# A minibinder against TACK group pyruvate synthase

The binder covers a surface of pyruvate synthase from the TACK group made up of an exposed strand, a neighbouring helix and a loop bearing histidine and arginine. The binder itself is a 93-residue minibinder that lays its third strand alongside the target's strand.

Target sequence: MLVEVRWHGRGGQGIVTVSRLLAQAALIDGKYVQAFPEFGPERAGAPVTGFTRISDEPISIHSRIYNPEIIVLVDPTLLGKVNIVEGLVEGGTIVANTEMGPSEIKEELNVDNAKVYTVDATRIALDILGRPIYNTAMLGALLKVAPLASMDSMVKVVMDRFPGTVGEKNVAVIKGAYEEVKGY

Starting binder sequence: DEKKVELNGFDEEEFLKTVDELRAEGYRHLIIEVLVEGSDDNGLEIVEKYEKKVKKLLEKRYGKPKELEIEAIYDYNTEELWVNHDILFYKKQ

Co-folded model of the target and the binder:
């Protein structure tokens, strides 16, 4: 099994961080993993892309992800601004942070053969963190849709990265999004 | 026609020699993978420094390539930072 995930967000939204957290959780579960950003000057507010590659076998690939199996839209303001579905494999998965439902996102992105899941990660982050820091919530939604890592391993890496109450709140946000994500 | 060249770390002289040799063999679309000593924690800083060096070196020696992308990939299992240089030069005409 080889799964390639592409993350879409903006500078300052922790896109590289979440791509790495997913990799680290899968590593604990015994998988082979890589993580990397789309390299280039990162500016606050500019579109940013992150990548996570997970396999049951050693990975000899050292190129970017051109054809992801899973696309995660962290920042909904990129809809209509960036072609977030470029290269998505047929039957691939989209997990989007949005108030909209999966059908509306599927229509907005003009995709026929994609599985679309949505979660209002911004609201969940505001409710639990008191701030619109929703990047970690999308880890929870992703784990529900594609069990790339166990929740136990994800909790471990999150608590290690964010000690104390901040970590506990991020875990709550992840679990909240895991429960609330919807779609086909 | 593909040719893989591996560099252990980034050395400007060794990098340019490698590019010179590949271009002399007729290759104009180069993917050069460089193993760089580093960690996940400081990998982006290392790659940003190398990107600036590579752009300057290539511009000075060959002129601006048609396409230059530099990507860093951290492998958590081997704890290796790999830098991929995807470089497209125009053919000589």
């Amino acid at each position: 099994m080889l799964v390639e995930v592409r993350w879409h967000g903006r500078g300052g939204q922790g896109i590289v961080t979440v791509s790495r957290l997913l990799a680290q959780a899968a590593l604990i579960d015994g998988k082979y993993v890589q993580a990397f950003p789309e390299f280039g000057p990162e500016r606050a507010g500019a579109p940013v892309t992150g990548f996570t590659r997970i396999s049951d076998e050693p990975i000899s690939i050292h190129s970017r992800i051109y054809n992801p199996e899973i696309i995660v839209l962290v920042d909904p303001t990129l809809l209509g601004k960036v072609n977030i579905v470029e290269g998505l494999v047929e039957g691939g998965t989209i997990v989007a942070n949005t108030e909209m439902g999966p059908s509306e996102i599927k229509e907005e992105l003009n995709v026929d053969n994609a599985k679309v899941y949505t979660v209002d990660a911004t609201r969940i982050a505001l409710d639990i963190l008191g701030r619109p820091i929703y990047n970690t919530a999308m880890l929870g939604a992703l784990l529900k849709v594609a069990p790339l890592a166990s929740m136990d391993s994800m909790v471990k890496v999150v608590m290690d990265r964010f000690p104390g109450t901040v970590g506990e709140k991020n875990v709550a946000v992840i679990k909240g999004a895991y429960e609330e994500v919807k779609g086909y | 026609d593909e040719k893989k060249v591996e560099l252990n770390g980034f050395d400007e002289e060794e990098f340019l020699k490698t590019v010179d040799e590949l271009r002399a063999e007729g290759y104009r679309h180069l993917i050069i993978e460089v193993l760089v000593e580093g960690s996940d924690d400081n990998g982006l800083e290392i790659v940003e420094k190398y990107e600036k060096k590579v752009k300057k070196l290539l511009e000075k020696r060959y002129g601006k390539p048609k396409e230059l992308e530099i990507e860093a990939i951290y492998d958590y299992n081997t704890e290796e930072l790999w830098v991929n240089h995807d470089i497209l030069f125009y053919k000589k005409q």

All structures and binding effects described here are computed, not measured. Each variant carries substitutions in the binder and is compared with the parent sequence, meaning the best design up to that point.

## The third strand and second helix

Glu71Ser replaces a third-strand glutamate that lies against target Arg64, forming a salt bridge with it and a hydrogen bond to its backbone. According to the structural model, the substitution increases binding to the target. Ser71 only grazes target Phe39 and Arg64, while binder Glu6 gains contact with target His62. The contacts do not readily explain the gain, though a smaller residue may fit better here. Ser71 is carried forward.

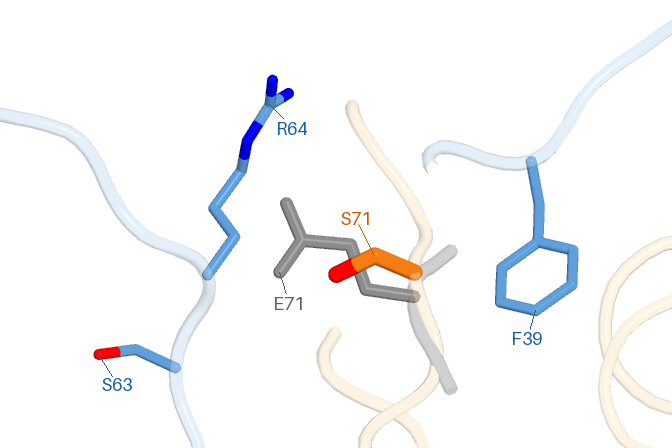
Glu71Ser, with the old side chain in gray, the new one in orange, and target Phe39, Ser63 and Arg64 in blue. Dashes in these pictures mark polar contacts in a single prediction; a bond that most other predictions lack is treated as absent in the text.

Glu51Asn changes a second-helix residue that has no stable target contact in the current parent. The prediction for this binder is that it binds about as well as before. Asn51 is likewise unengaged, which probably explains the indifference, and the parent keeps Glu51.

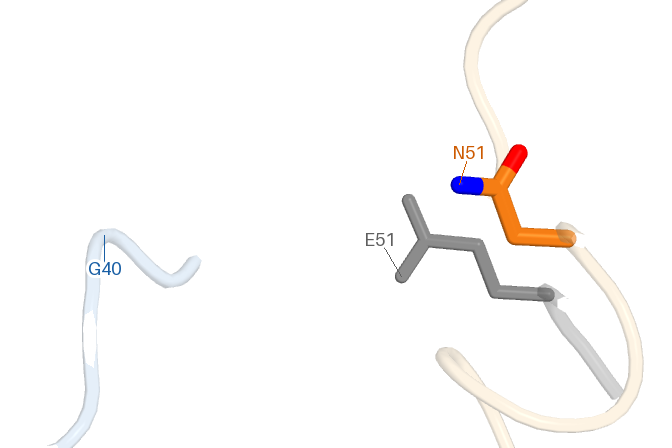
Glu51Asn, shown with target Gly40.

## Around the third-strand loop and target Phe39

Asn77Phe replaces a loop asparagine that rests on target Tyr32 and hydrogen-bonds to the backbone of target Lys31 and Val33. In this variant, predicted recognition of the target is about equal to the parent's. The binder shifts, and Phe77 meets target Ala23, Gln24, Leu27 and Val33 through Ala35, while binder Tyr74 loses its backbone hydrogen bond with target Ala35. New nonpolar contact may offset lost polar contact. The substitution is not kept.

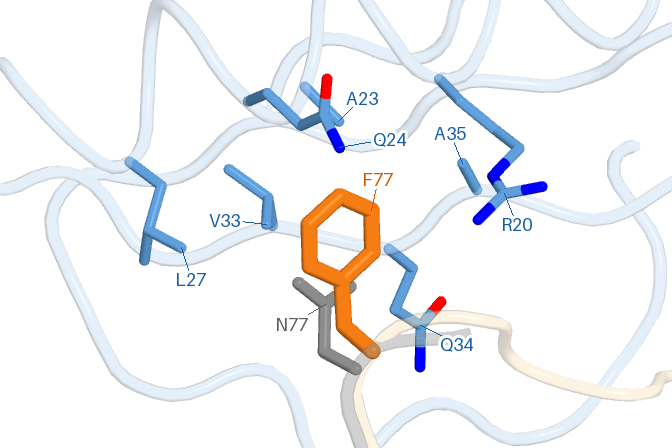
Asn77Phe, with the old binder overlaid on the new pose, near target Ala23, Gln24, Leu27 and Val33.

Tyr76Val alters the adjacent loop residue, which nestles against target Ala23, Leu27 and Val33 and pairs its backbone with that of Val33. The change is predicted to leave the binder binding far less tightly. No reliable bound arrangement emerges. Valine is probably too short to fill the space between the target's helix and strand, and Tyr76 stays.

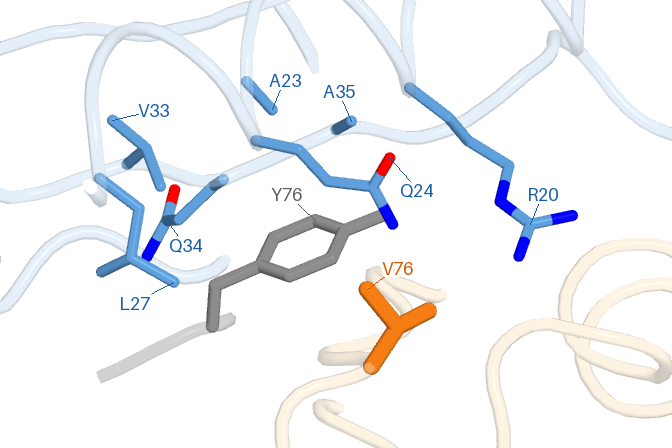
Tyr76Val, overlaid on the earlier pose, with target Ala23, Leu27 and Val33.

Val47Ala trims a second-helix side chain that touches target Phe39. Given this substitution, the variant is expected to fall far short of the parent in binding. The model cannot place it on the target with confidence, which suggests that valine's bulk supports either the Phe39 contact or the binder's own helix packing. Val47 is retained.

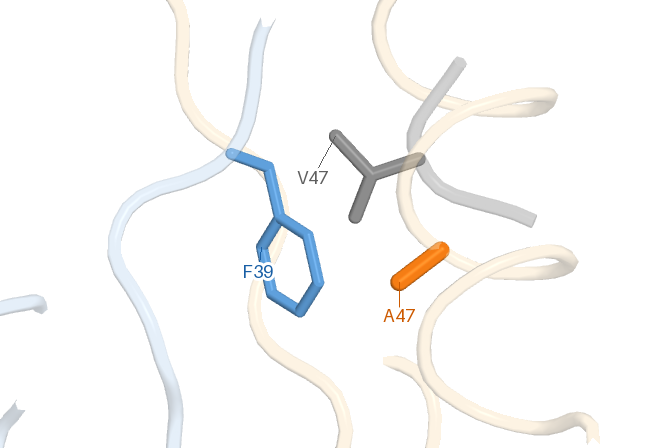
Val47Ala, overlaid on the earlier pose, with target Phe39.

Tyr76Thr puts a small polar residue in place of the ring that contacts target Ala23, Leu27 and Val33. According to the structural model, it greatly decreases binding. Again there is no dependable pose. Threonine is shaped much like valine, and its hydroxyl apparently cannot make up for the missing ring. The parent is unchanged.

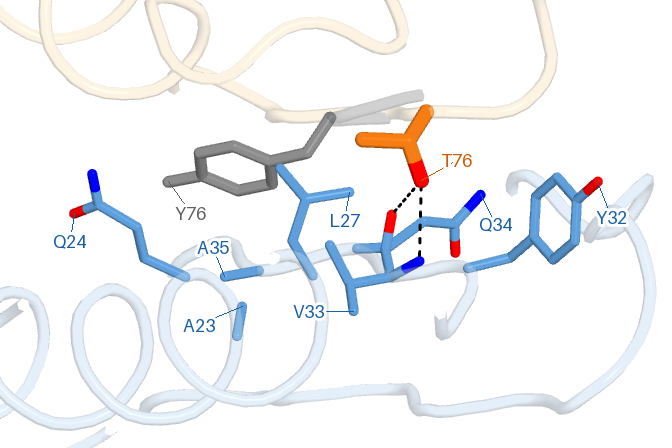
Tyr76Thr, shown with target Ala23, Gln24, Leu27 and Val33.

Asp75Ser shortens a third-strand residue that leans on target Gln34 and hydrogen-bonds to it. The computed verdict is that the binder binds much as before. Serine preserves the hydrogen bond, so the negative charge seems unnecessary. Asp75 remains in the parent.

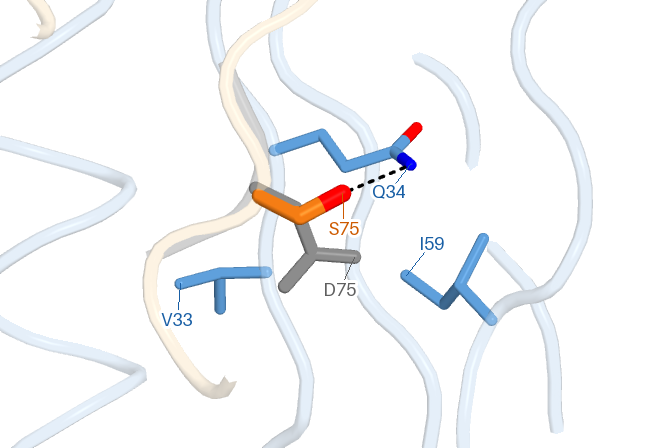
Asp75Ser, shown with target Val33, Gln34 and Ile59.

## The target's Gly40 and His62 loops

Glu51Tyr + Glu69Tyr replaces both the unengaged helix glutamate and a third-strand glutamate that forms a salt bridge with target Arg64. In this variant, predicted recognition of the target is greatly improved over the parent. Tyr51 lies against target Phe39 and Gly40 and hydrogen-bonds to the Gly40 backbone, while Tyr69 covers target Glu38, Gly40, Pro41 and Arg64. Binder Ile70 also gains a backbone hydrogen bond with target Phe39, extending the strand pairing.

Flat rings plausibly suit the exposed backbone of this glycine and proline loop, although neither substitution is tested alone and neither can take sole credit. Both are carried forward.

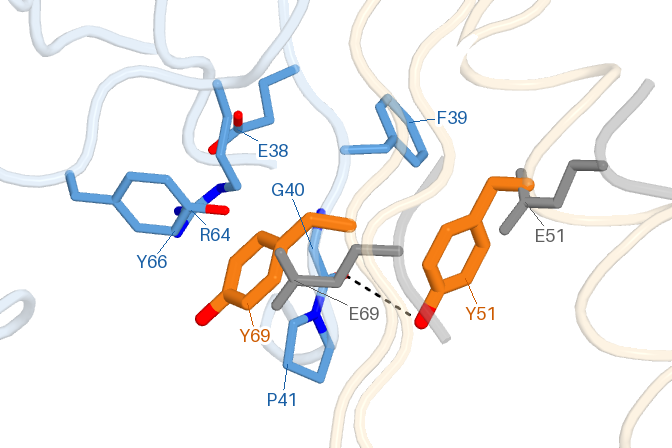
Glu51Tyr + Glu69Tyr, shown with target Glu38, Phe39, Gly40, Pro41 and Arg64.

Trp82Gln removes a fourth-strand indole that sits against target His62 and hydrogen-bonds to it. In the model, this leaves the binder binding much less tightly. Gln82 makes no lasting contact, and binder Glu6 loses its own hydrogen bond to target His62. Glutamine can form hydrogen bonds too, so the ring's size and shape probably matter. Trp82 stays.

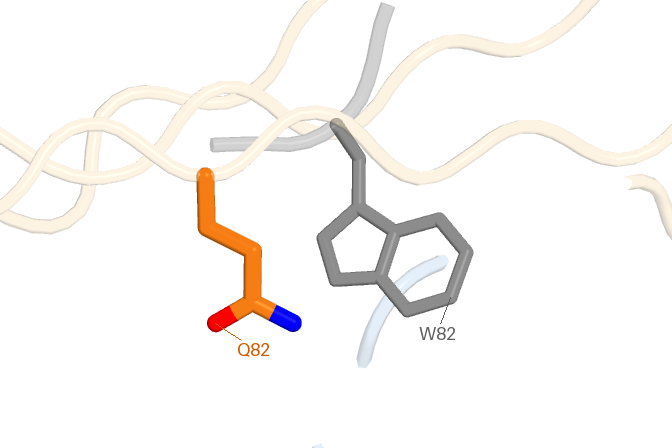
Trp82Gln, with the old binder overlaid on the new pose and no target residue close enough to draw.

Glu33Pro changes a second-strand residue that also touches target His62. Given this substitution, the variant is expected to surpass the parent in binding. Pro33 keeps that contact, while binder Asp40 loses a backbone hydrogen bond to target Arg20 and binder Asn84 loses contact with target Ser63. These changes do not explain the gain; a compact, uncharged neighbour may suit the histidine. Pro33 joins the parent sequence.

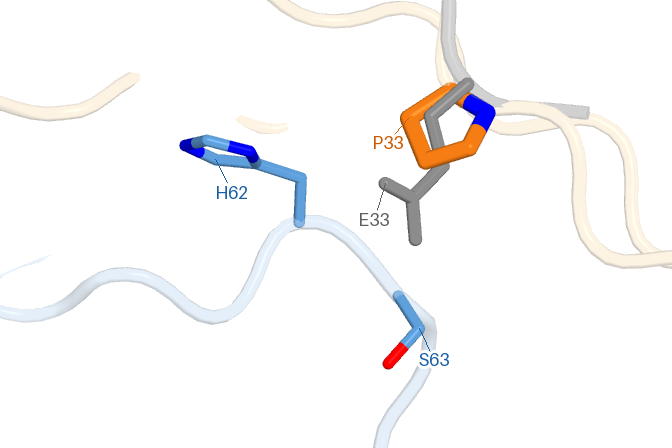
Glu33Pro, shown with target His62 and Ser63.

## Along the target strand and at the periphery

Tyr76Ile replaces a ring that now contacts target Ala23, Gln24, Leu27 and Val33 through Ala35. According to the structural model, it decreases binding. Ile76 keeps the backbone pairing with target Val33, but its packing extends only to target Ala23 and Val33. As with valine and threonine, a branched side chain seems to lack the ring's reach. The milder loss could reflect either isoleucine's size or the different parent. Tyr76 is retained.

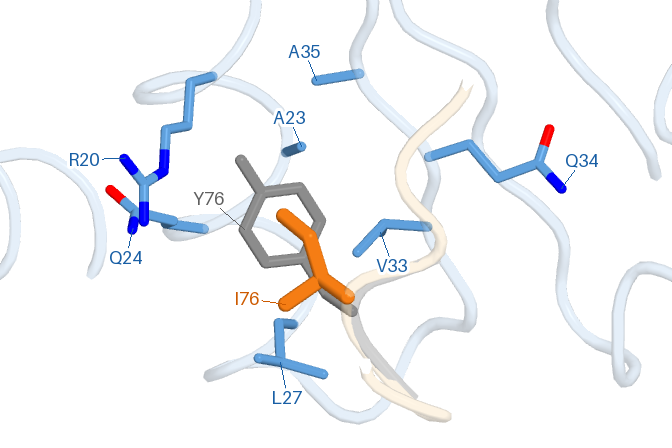
Tyr76Ile, shown with target Ala23, Gln24, Leu27 and Val33.

Tyr51Phe + Glu80Lys removes the hydroxyl from the ring lying on target Phe39 and Gly40, and reverses a fourth-strand charge that just brushes target His62. The prediction is that the pair makes little difference to binding. Phe51 holds the same contacts and Lys80 has no persistent ones, suggesting that the hydroxyl at position 51 is dispensable. Neither is kept.

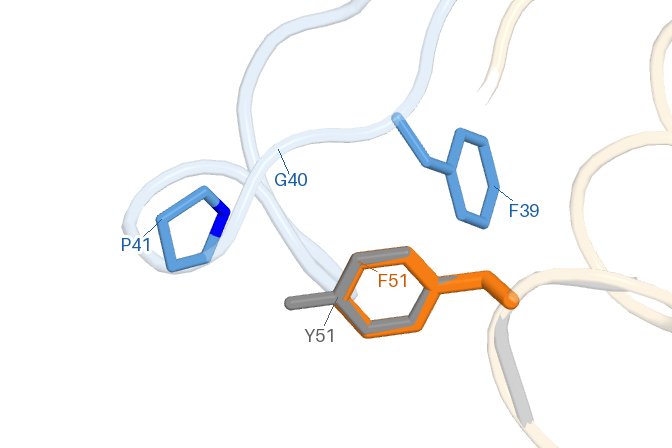
Tyr51Phe, shown with target Phe39, Gly40 and Pro41.

Glu37Asp shortens a binder loop residue with no regular target contact. In this variant, modelled recognition of the target roughly matches the parent's. Asp37 keeps the charge and is equally unengaged, the likely reason for the neutral result. Glu37 stays.

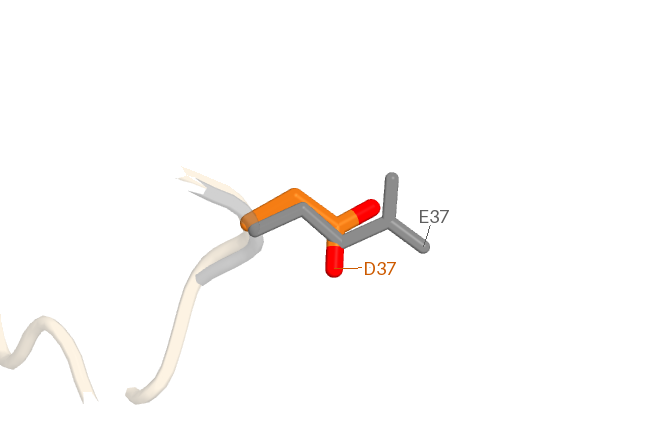
Glu37Asp, with no target residue close enough to draw.

Ala72Phe enlarges a third-strand residue that touches target Pro37 and shares a backbone hydrogen bond with it. The binder is predicted to bind about as tightly as before. Phe72 keeps both interactions, while contacts around target Arg20 rearrange and binder Val47 loses touch with target Phe39. This position seems to work mainly through its backbone, and Ala72 is retained.

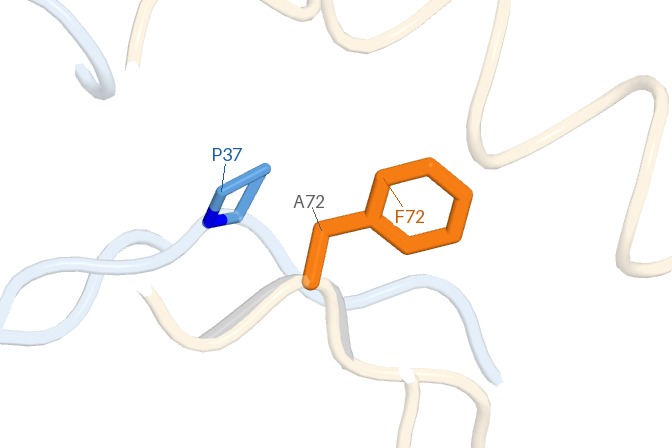
Ala72Phe, shown with target Pro37.

Glu48Asp shortens a second-helix side chain that rests against target Phe39. Given this substitution, the variant is expected to roughly equal the parent in binding. Asp48 still reaches the ring, so the extra length appears unimportant. The parent keeps Glu48.

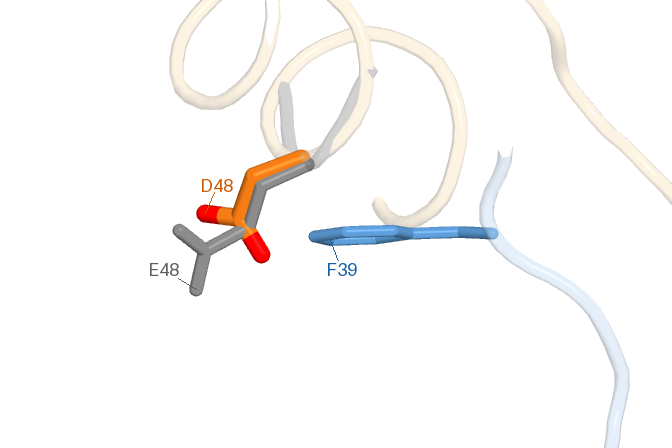
Glu48Asp, shown with target Phe39.

## The whole interface

The best design of the series is Glu33Pro + Glu51Tyr + Glu69Tyr + Glu71Ser. Its predicted binding is far better than that of the starting sequence, and its interface is modelled with confidence.

Final binder sequence: DEKKVELNGFDEEEFLKTVDELRAEGYRHLIIPVLVEGSDDNGLEIVEKYYKKVKKLLEKRYGKPKELYISAIYDYNTEELWVNHDILFYKKQ

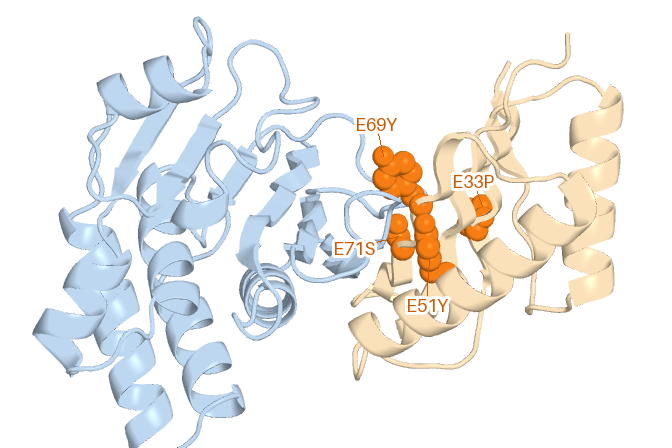
The final complex, with the target in pale blue, the binder in pale orange and the side chains that differ from the start as orange spheres.

The predictions favor a binder that pairs its backbone with the target's exposed strand, here through binder positions 70, 72, 74 and 76, and surrounds that pairing with well-fitted side chains. Binder Tyr76 supplies a large ring between the target's helix and strand, Val47 supplies nonpolar bulk beside target Phe39, and Trp82 supplies a broad ring against target His62. Aromatic residues at binder positions 51 and 69, taken together, are favored around target Gly40. Serine at 71 and proline at 33 are each preferred to glutamate.

The substitutions tried at binder positions 37, 48, 72, 75, 77 and 80 bring no predicted advantage. The changes to avoid are smaller branched residues at 76, alanine at 47 and glutamine at 82. Salt bridges to target Arg64 need not be preserved, since the predictions favor a design that gives them up.